Student: The target is a bacterial maltose O-acetyltransferase, with this sequence: MGATQVYGTGNIRFGGDALLYPGVYLETEGDGEIVLGKGVVLSSGVHIVARSRIVLGDGCMVGEYASLRDANHTRESGITLRDSPHVARPIVLGREVWIGRGVAVLSGVTLGDHATVGANAVVTRDVAAGETVGGVPAKPLQTR

The starting minibinder is: EPSITLPVKGYSLEELIKYIKELAKNLGIKKYELFSKGKVVFATDDIEEIIKKIQKNFKKFKYIRIII

The predicted pose of the binder on its target:
């Protein structure tokens, strides 16, 4: 997938200029919404898929191939995963959040203003403003 | 005004044209602007005109800004 693509309902709001590199994939499903603040940079291959709401505050920078998806299939008796309904929980990034390459941000996560996420981390829980996290699952990184 | 900036260097000609068409199909586009040397050197509200301009002079522009 080399081309930047916009799919779905087109419910994408821009607060100012956003810089999008090749391969960025933006999708909204149903009532889902993507909100990009001013000065947002989405690096190559970033995927953002919203079934409820994904917000990137002003000045966020998202590294190559990072994934923000706010929905998961449910596991229900008598229904295959393919056919099961989704549960979506909003993802919210504050201002000036820095997402390293290859990061996955899971549904329902809030990253506070100026949070930093190290490359290839999987963010499963909220990150406080100004905090730096990394790893799988992502945890605060200590300074020596 | 809301806008999307595409850095020309990051795209092949085919990728750039395809993406511009997809944006126009899915979003309300008011205007296209081509940048060189830090300033707008061409602007139009006509998608066919911007595509032809890009095809003729592909690597001469640094950015394409799409006003929504």
């Amino acid at each position: 997938m080399g081309a930047t693509q916009v799919y779905g309902t087109g419910n994408i709001r821009f607060g100012g200029d956003a810089l999008l590199y090749p391969g960025v994939y933006l999708e909204t499903e149903g009532d889902g919404e993507i909100v990009l603040g001013k000065g947002v940079v989405l690096s190559s291959g970033v995927h953002i898929v919203a079934r409820s709401r994904i917000v990137l505050g002003d000045g966020c920078m998202v590294g190559e191939y990072a994934s923000l998806r706010d929905a998961n299939h449910t596991r229900e008796s008598g229904i295959t995963l393919r056919d099961s309904p989704h549960v979506a929980r909003p993802i919210v990034l504050g201002r000036e959040v820095w997402i390293g390459r290859g990061v996955a941000v899971l549904s329902g996560v809030t990253l506070g203003d100026h949070a930093t996420v190290g490359a290839n981390a999987v963010v499963t829980r909220d990150v406080a403003a100004g905090e730096t996290v990394g790893g799988v699952p992502a945890k605060p990184l200590q300074t020596r | 005004e809301p806008s999307i900036t595409l850095p020309v260097k990051g795209y092949s000609l085919e990728e750039l044209i395809k993406y511009i068409k997809e944006l126009a199909k899915n979003l309300g586009i008011k205007k296209y602007e081509l940048f060189s040397k830090g300033k707008v050197v061409f602007a139009t509200d006509d998608i066919e005109e911007i595509i032809k301009k890009i095809q003729k002079n592909f690597k001469k522009f640094k950015y394409i800004r799409i006003i929504i």

Tutor: All the structures and binding effects we discuss are computed predictions, not measurements.

Student: The first round swaps the binder's isoleucine 4 to leucine, proline 7 to glutamate, lysine 18 to arginine and arginine 65 to glutamate. What happens?

Tutor: This is a far poorer predicted binder, so the starting design remains our baseline. Originally, Ile4 in the binder's first strand rests against target Phe14 and Leu20, and Pro7 against target Leu19 and Tyr21. The variant has no reliable placement. Glutamate may suit neither that nonpolar patch nor position 65, near the target's acidic Asp17, but no swap is isolated.

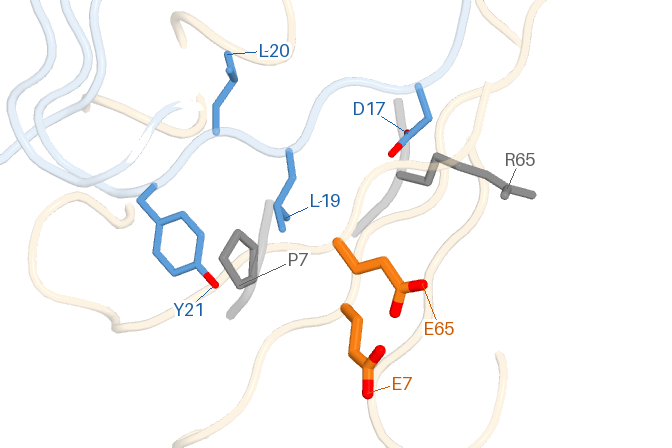
Proline 7 to glutamate and arginine 65 to glutamate are overlaid on the baseline pose near target Asp17, Leu19 and Tyr21, with old side chains gray, new ones orange and target residues blue. Dashes in these pictures mark polar contacts in a single prediction; the text goes by what most predictions agree on, which may be fewer bonds.

Student: What about proline 2 to glutamate, threonine 5 to serine, glutamate 15 to isoleucine and arginine 65 to phenylalanine?

Tutor: They are predicted to impair binding severely, leaving the pose uncertain. In the baseline, Pro2 touches target Phe14. Binder Thr5 hydrogen-bonds to target Asp17, pairs its backbone with Ala18 and Leu20, and leans on Leu19. Serine could keep those bonds but lacks threonine's methyl group, so lost packing may contribute.

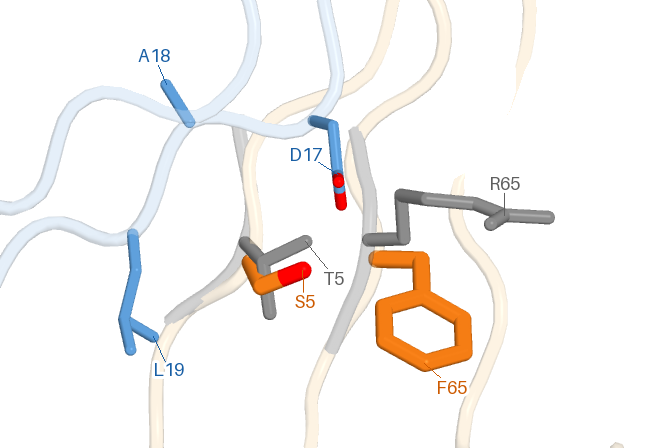
Threonine 5 to serine and arginine 65 to phenylalanine appear with target Asp17, Ala18 and Leu19.

Student: And leucine 6 to glutamate, glutamate 15 to lysine, tyrosine 19 to phenylalanine and glutamate 22 to arginine?

Tutor: Predicted binding is about unchanged, and the baseline stays. The pose differs, though. Binder Leu6 and Tyr19 originally meet target Leu20 and Thr4. Now Glu6 forms a salt bridge with target Arg53, Phe19 lies against target Pro90, and Arg22 pairs with target Asp126 while approaching the like-charged Arg89. Similar outcomes can hide different interfaces.

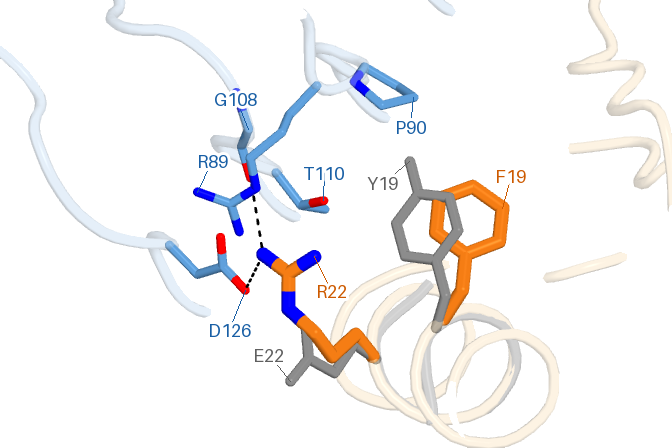
Tyrosine 19 to phenylalanine and glutamate 22 to arginine are shown near target Arg89, Pro90 and Asp126, with the old binder overlaid on the new pose.

Student: What does arginine 65 to phenylalanine do alone?

Tutor: It is predicted to destabilize the complex. Arg65, in the binder's fourth strand, grazes target Asp17, while phenylalanine finds no lasting partner. Binder Leu23 gains contact with target Val6, but perhaps too little to offset a lost charge attraction.

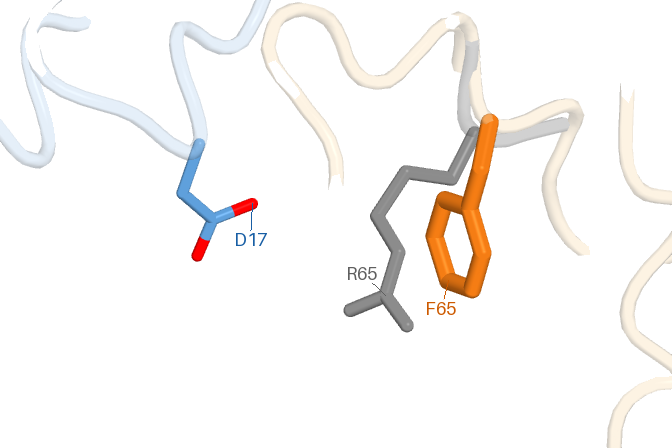
Arginine 65 to phenylalanine is shown beside target Asp17.

Student: How about glutamate 15 to glutamine?

Tutor: That makes little difference to predicted binding. Glu15, on the binder's first helix, only brushes target Gly2 and Pro22, and glutamine makes no persistent contact. The negative charge seems dispensable.

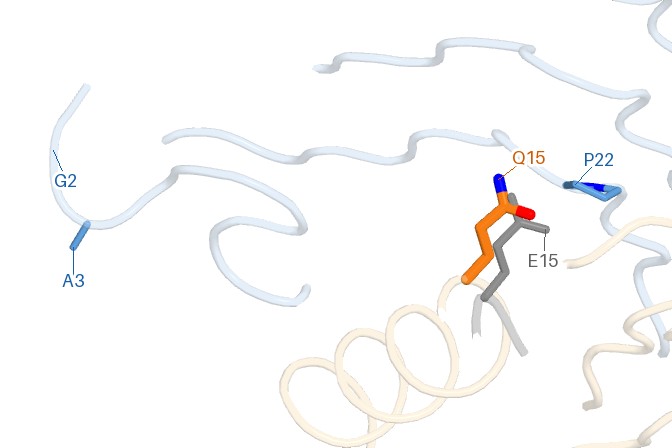
Glutamate 15 to glutamine appears with target Gly2, Ala3 and Pro22.

Student: What follows from isoleucine 4 to valine, leucine 6 to glycine, leucine 23 to alanine and arginine 65 to lysine?

Tutor: A much poorer predicted binder, with no dependable pose. Three nonpolar side chains shrink together, including Ile4 and Leu6, which both cover target Leu20. Glycine may also loosen the strand, although these effects cannot be separated.

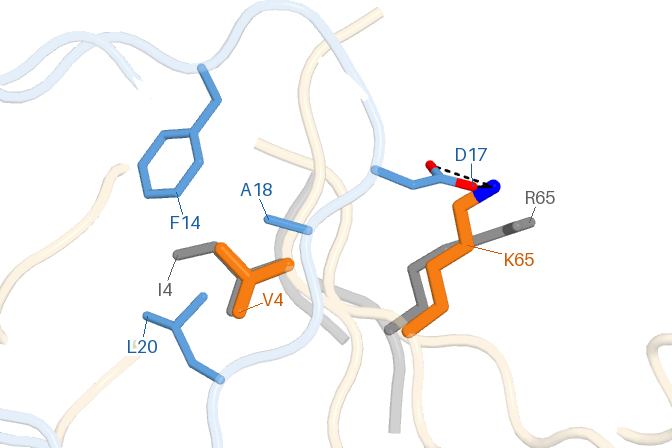
Isoleucine 4 to valine and arginine 65 to lysine are drawn with target Phe14, Asp17 and Leu20.

Student: Suppose the only swap is tyrosine 11 to lysine.

Tutor: That is predicted to impair binding greatly. Tyr11, in a binder loop, hydrogen-bonds to the backbone of target Leu20 and Tyr21 and nestles against Tyr21 and Pro22. With lysine, the binder cannot be placed confidently. A flexible, charged chain probably cannot replace a flat ring carrying a well-positioned hydroxyl.

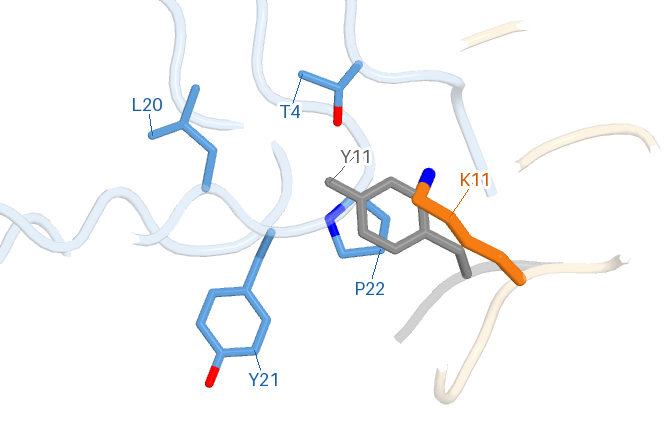
Tyrosine 11 to lysine is shown among target Leu20, Tyr21 and Pro22.

Student: And tyrosine 11 to glutamate?

Tutor: This too is a poorer predicted binder, though less drastically so. Glu11 still touches target Pro22, but the hydrogen bonds and the Tyr21 contact disappear, and binder Pro7 loses its hold on target Leu19. Both replacements suggest that tyrosine's shape and bonding matter more here than either charge.

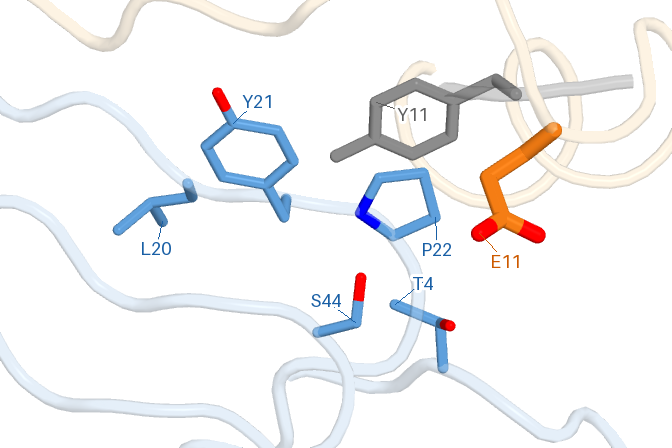
Tyrosine 11 to glutamate is shown among target Leu20, Tyr21 and Pro22.

Student: What happens with glutamate 15 to threonine?

Tutor: Predicted binding stays about level, so we keep the baseline. Like glutamine, threonine gives up the faint contacts with target Gly2 and Pro22, consistent with a peripheral position.

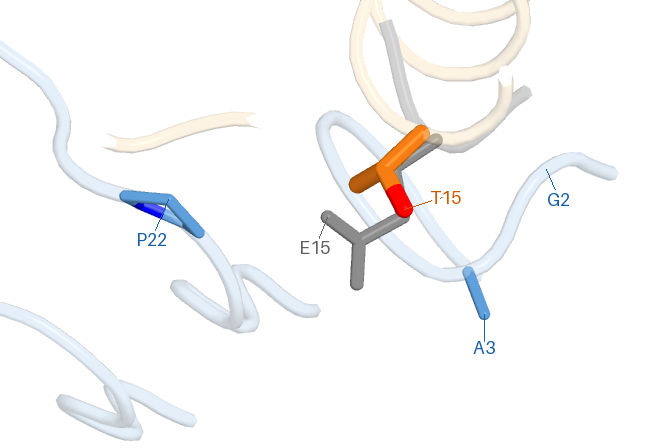
Glutamate 15 to threonine appears near target Gly2, Ala3 and Pro22.

Student: The next round combines serine 3 to proline, tyrosine 19 to histidine, glutamate 22 to lysine and leucine 23 to phenylalanine. How does it fare?

Tutor: It is predicted to destabilize the complex sharply, and no clear pose emerges. Binder Ser3 normally pairs its backbone with target Gly16 and Ala18 and hydrogen-bonds to Asp17. Proline has neither a backbone NH nor a hydroxyl, so it could disrupt this pairing. The three helix swaps may also contribute.

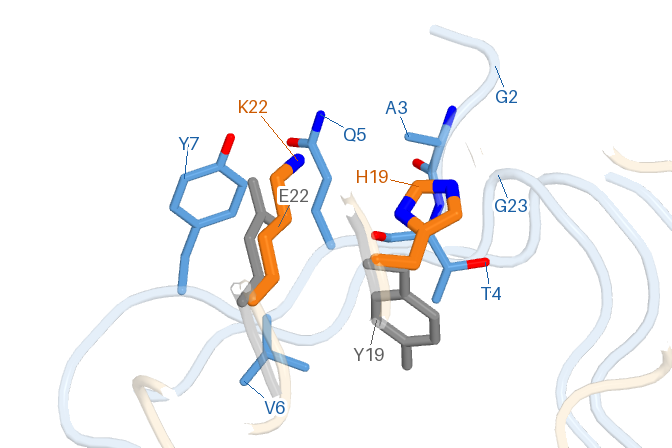
Tyrosine 19 to histidine and glutamate 22 to lysine are overlaid on the baseline pose beside target Thr4, Gln5 and Val6.

Student: What about glutamate 1 to leucine, isoleucine 4 to serine, tyrosine 11 to phenylalanine and tyrosine 19 to tryptophan?

Tutor: The result is a far poorer predicted binder whose placement is unresolved. Serine offers little to target Phe14 and Leu20, phenylalanine lacks Tyr11's hydrogen-bonding hydroxyl, and tryptophan adds bulk where Tyr19 meets target Thr4. Any of these could matter.

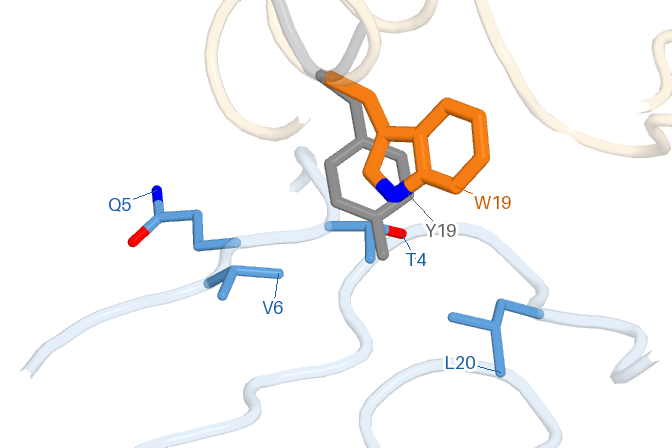
Tyrosine 19 to tryptophan is overlaid on the baseline pose near target Thr4, Gln5, Val6 and Leu20.

Student: And tyrosine 11 to valine, tyrosine 19 to arginine, leucine 27 to isoleucine and isoleucine 68 to alanine?

Tutor: Together they are predicted to impair binding heavily, again without a trustworthy pose. In the baseline, Leu27 and Ile68 both touch target Phe14. Losing Tyr11 might be enough, given its single swaps, but thinner packing around Phe14 could add to the cost.

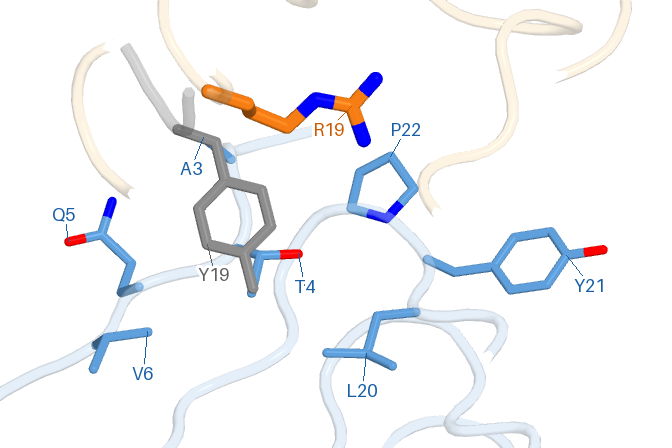
Tyrosine 19 to arginine is drawn with target Thr4, Val6, Leu20 and Pro22.

Student: What does glycine 10 to histidine do?

Tutor: It is predicted to stabilize the complex, and this design becomes the baseline. Gly10, in the binder loop beside Tyr11, scarcely reaches target Pro22. Histidine lies against both Tyr21 and Pro22, so its ring probably covers surface that glycine leaves unused.

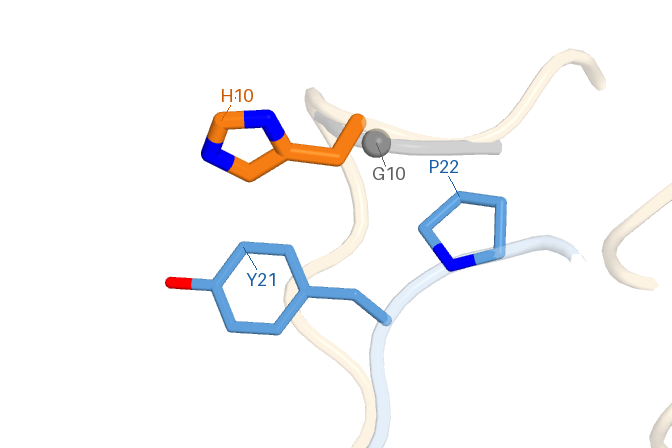
Glycine 10 to histidine appears beside target Tyr21 and Pro22.

Student: From there, what about isoleucine 4 to tyrosine, tyrosine 11 to phenylalanine, glutamate 15 to isoleucine and lysine 18 to aspartate?

Tutor: That is a much poorer predicted binder, with no settled pose. Tyrosine may crowd Ile4's place against target Phe14 and Leu20. Position 11 again loses its hydroxyl, and aspartate is shorter than Lys18, which touches target Ala3 in this baseline. Their separate effects are unknown.

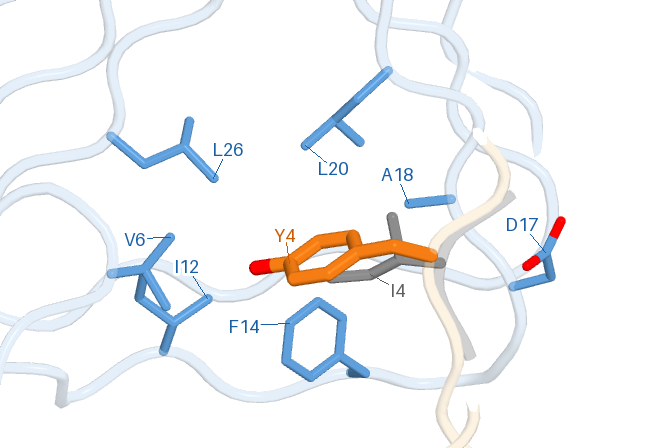
Isoleucine 4 to tyrosine is shown among target Ile12, Phe14, Leu20 and Leu26.

Student: How about glutamate 1 to asparagine, lysine 18 to alanine, glutamate 22 to glutamine and isoleucine 68 to glutamine?

Tutor: These are predicted to destabilize the complex strongly. Ala18 loses the contact with target Ala3, and Gln68 only skims target Ile12 and Phe14, where isoleucine sits against Phe14. Binder Gln22 gains contact with target Gln5. Reduced packing may contribute, but these modest changes do not fully explain so large a drop.

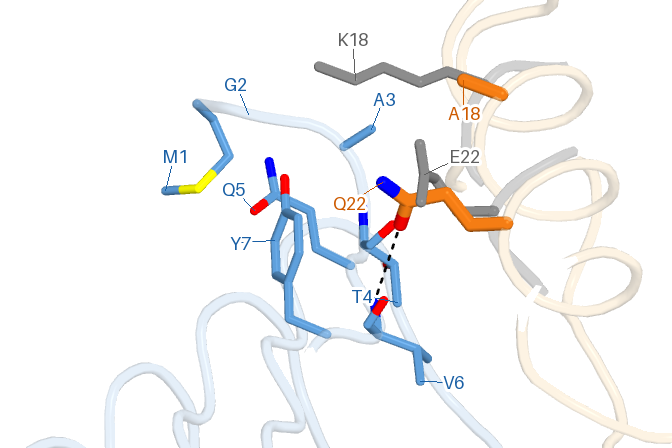
Glutamate 22 to glutamine and lysine 18 to alanine appear with target Ala3, Thr4, Gln5 and Val6.

Student: What comes of glutamate 15 to glutamine, lysine 18 to glutamine, lysine 25 to arginine and asparagine 26 to leucine?

Tutor: They are predicted to improve binding greatly, and all four enter the baseline. Binder Asn26 touches target Val6 and hydrogen-bonds to its backbone; leucine gives up that bond but covers both Val6 and Tyr7. Gln15, Gln18 and Arg25 make only glancing contacts. Along the same helix, Tyr19 gains packing against target Val6 and a hydrogen bond to the backbone of Val24, while binder Glu22 bonds to the backbone of target Gln5. The helix seems better seated, though no single swap can take the credit.

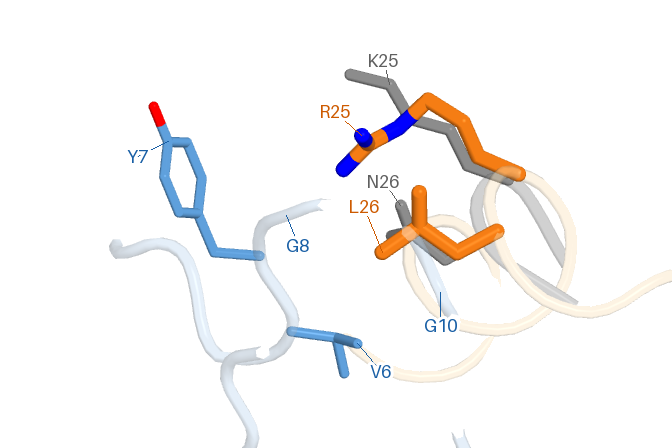
Asparagine 26 to leucine and lysine 25 to arginine are drawn with target Val6, Tyr7 and Gly8.

Student: And serine 3 to proline, leucine 6 to tryptophan, glutamate 22 to aspartate and arginine 25 to threonine?

Tutor: This variant is a far poorer predicted binder and cannot be positioned reliably. Proline again threatens the pairing with target Gly16 and Ala18. Tryptophan may be too large against target Leu20, and aspartate may fall short of Glu22's bonds to the backbone of target Gln5 and Val6.

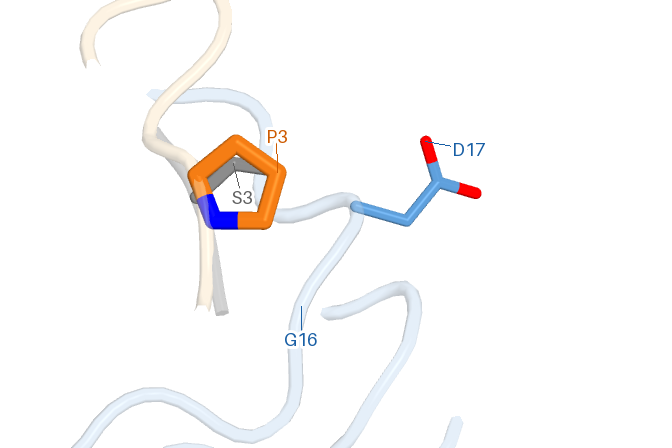
Serine 3 to proline is shown beside target Gly16 and Asp17.

Student: What about leucine 13 to lysine, glutamate 22 to serine, glycine 28 to asparagine and lysine 62 to aspartate?

Tutor: The combination is predicted to improve binding and becomes the baseline. Ser22 keeps contact with target Val6 but loses glutamate's hydrogen bonds and its contact with target Thr4. The other three positions have no lasting target contact before or after. Binder Leu26 now also reaches target Gly8, while Ile68 loses its packing against target Phe14. These contacts do not clearly explain the gain.

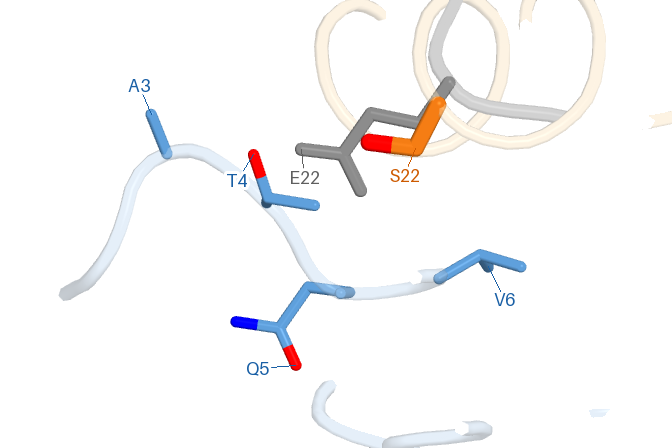
Glutamate 22 to serine appears with target Thr4, Gln5 and Val6.

Student: Which design comes out best overall?

Tutor: That last one, a far better predicted binder than the start, with a confidently modelled interface. It carries His10, Lys13, Gln15, Gln18, Ser22, Arg25, Leu26, Asn28 and Asp62. Its sequence is: EPSITLPVKHYSKEQLIQYIKSLARLLNIKKYELFSKGKVVFATDDIEEIIKKIQKNFKKFDYIRIII

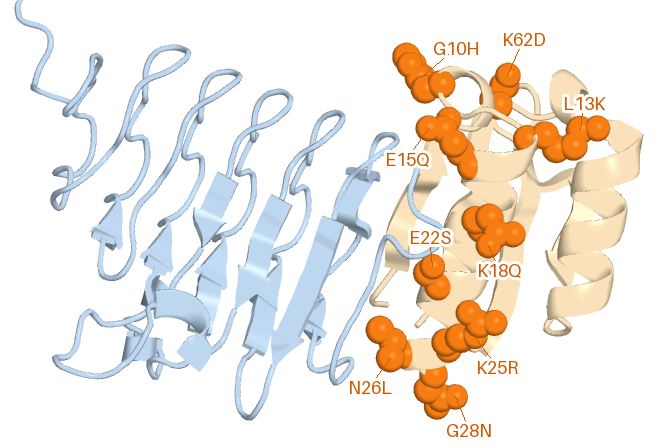
The final complex is shown with the target pale blue, the binder pale orange and the side chains that differ from the start as orange spheres.

Student: So what does this target want from a binder?

Tutor: The predictions favor a strand whose Ser3 and Thr5 pair with the target backbone at Gly16, Ala18 and Leu20 and hydrogen-bond to Asp17. Around them, the binder's nonpolar Pro2, Ile4, Leu6, Pro7 and Leu27 cover target Phe14, Leu19, Leu20 and Tyr21.

Single swaps give the clearest evidence: binder Tyr11 and His10 are favored against target Tyr21 and Pro22, and arginine over phenylalanine at binder position 65, near target Asp17. Combined swaps support a helix presenting Tyr19, Ser22, Leu23 and Leu26 around target Val6. Binder position 15 tolerates several polar side chains.

The predictions argue against a charged residue at binder position 11. Less certainly, since those swaps come in groups, they also disfavor proline at position 3 and resizing the nonpolar side chains at positions 4 and 6.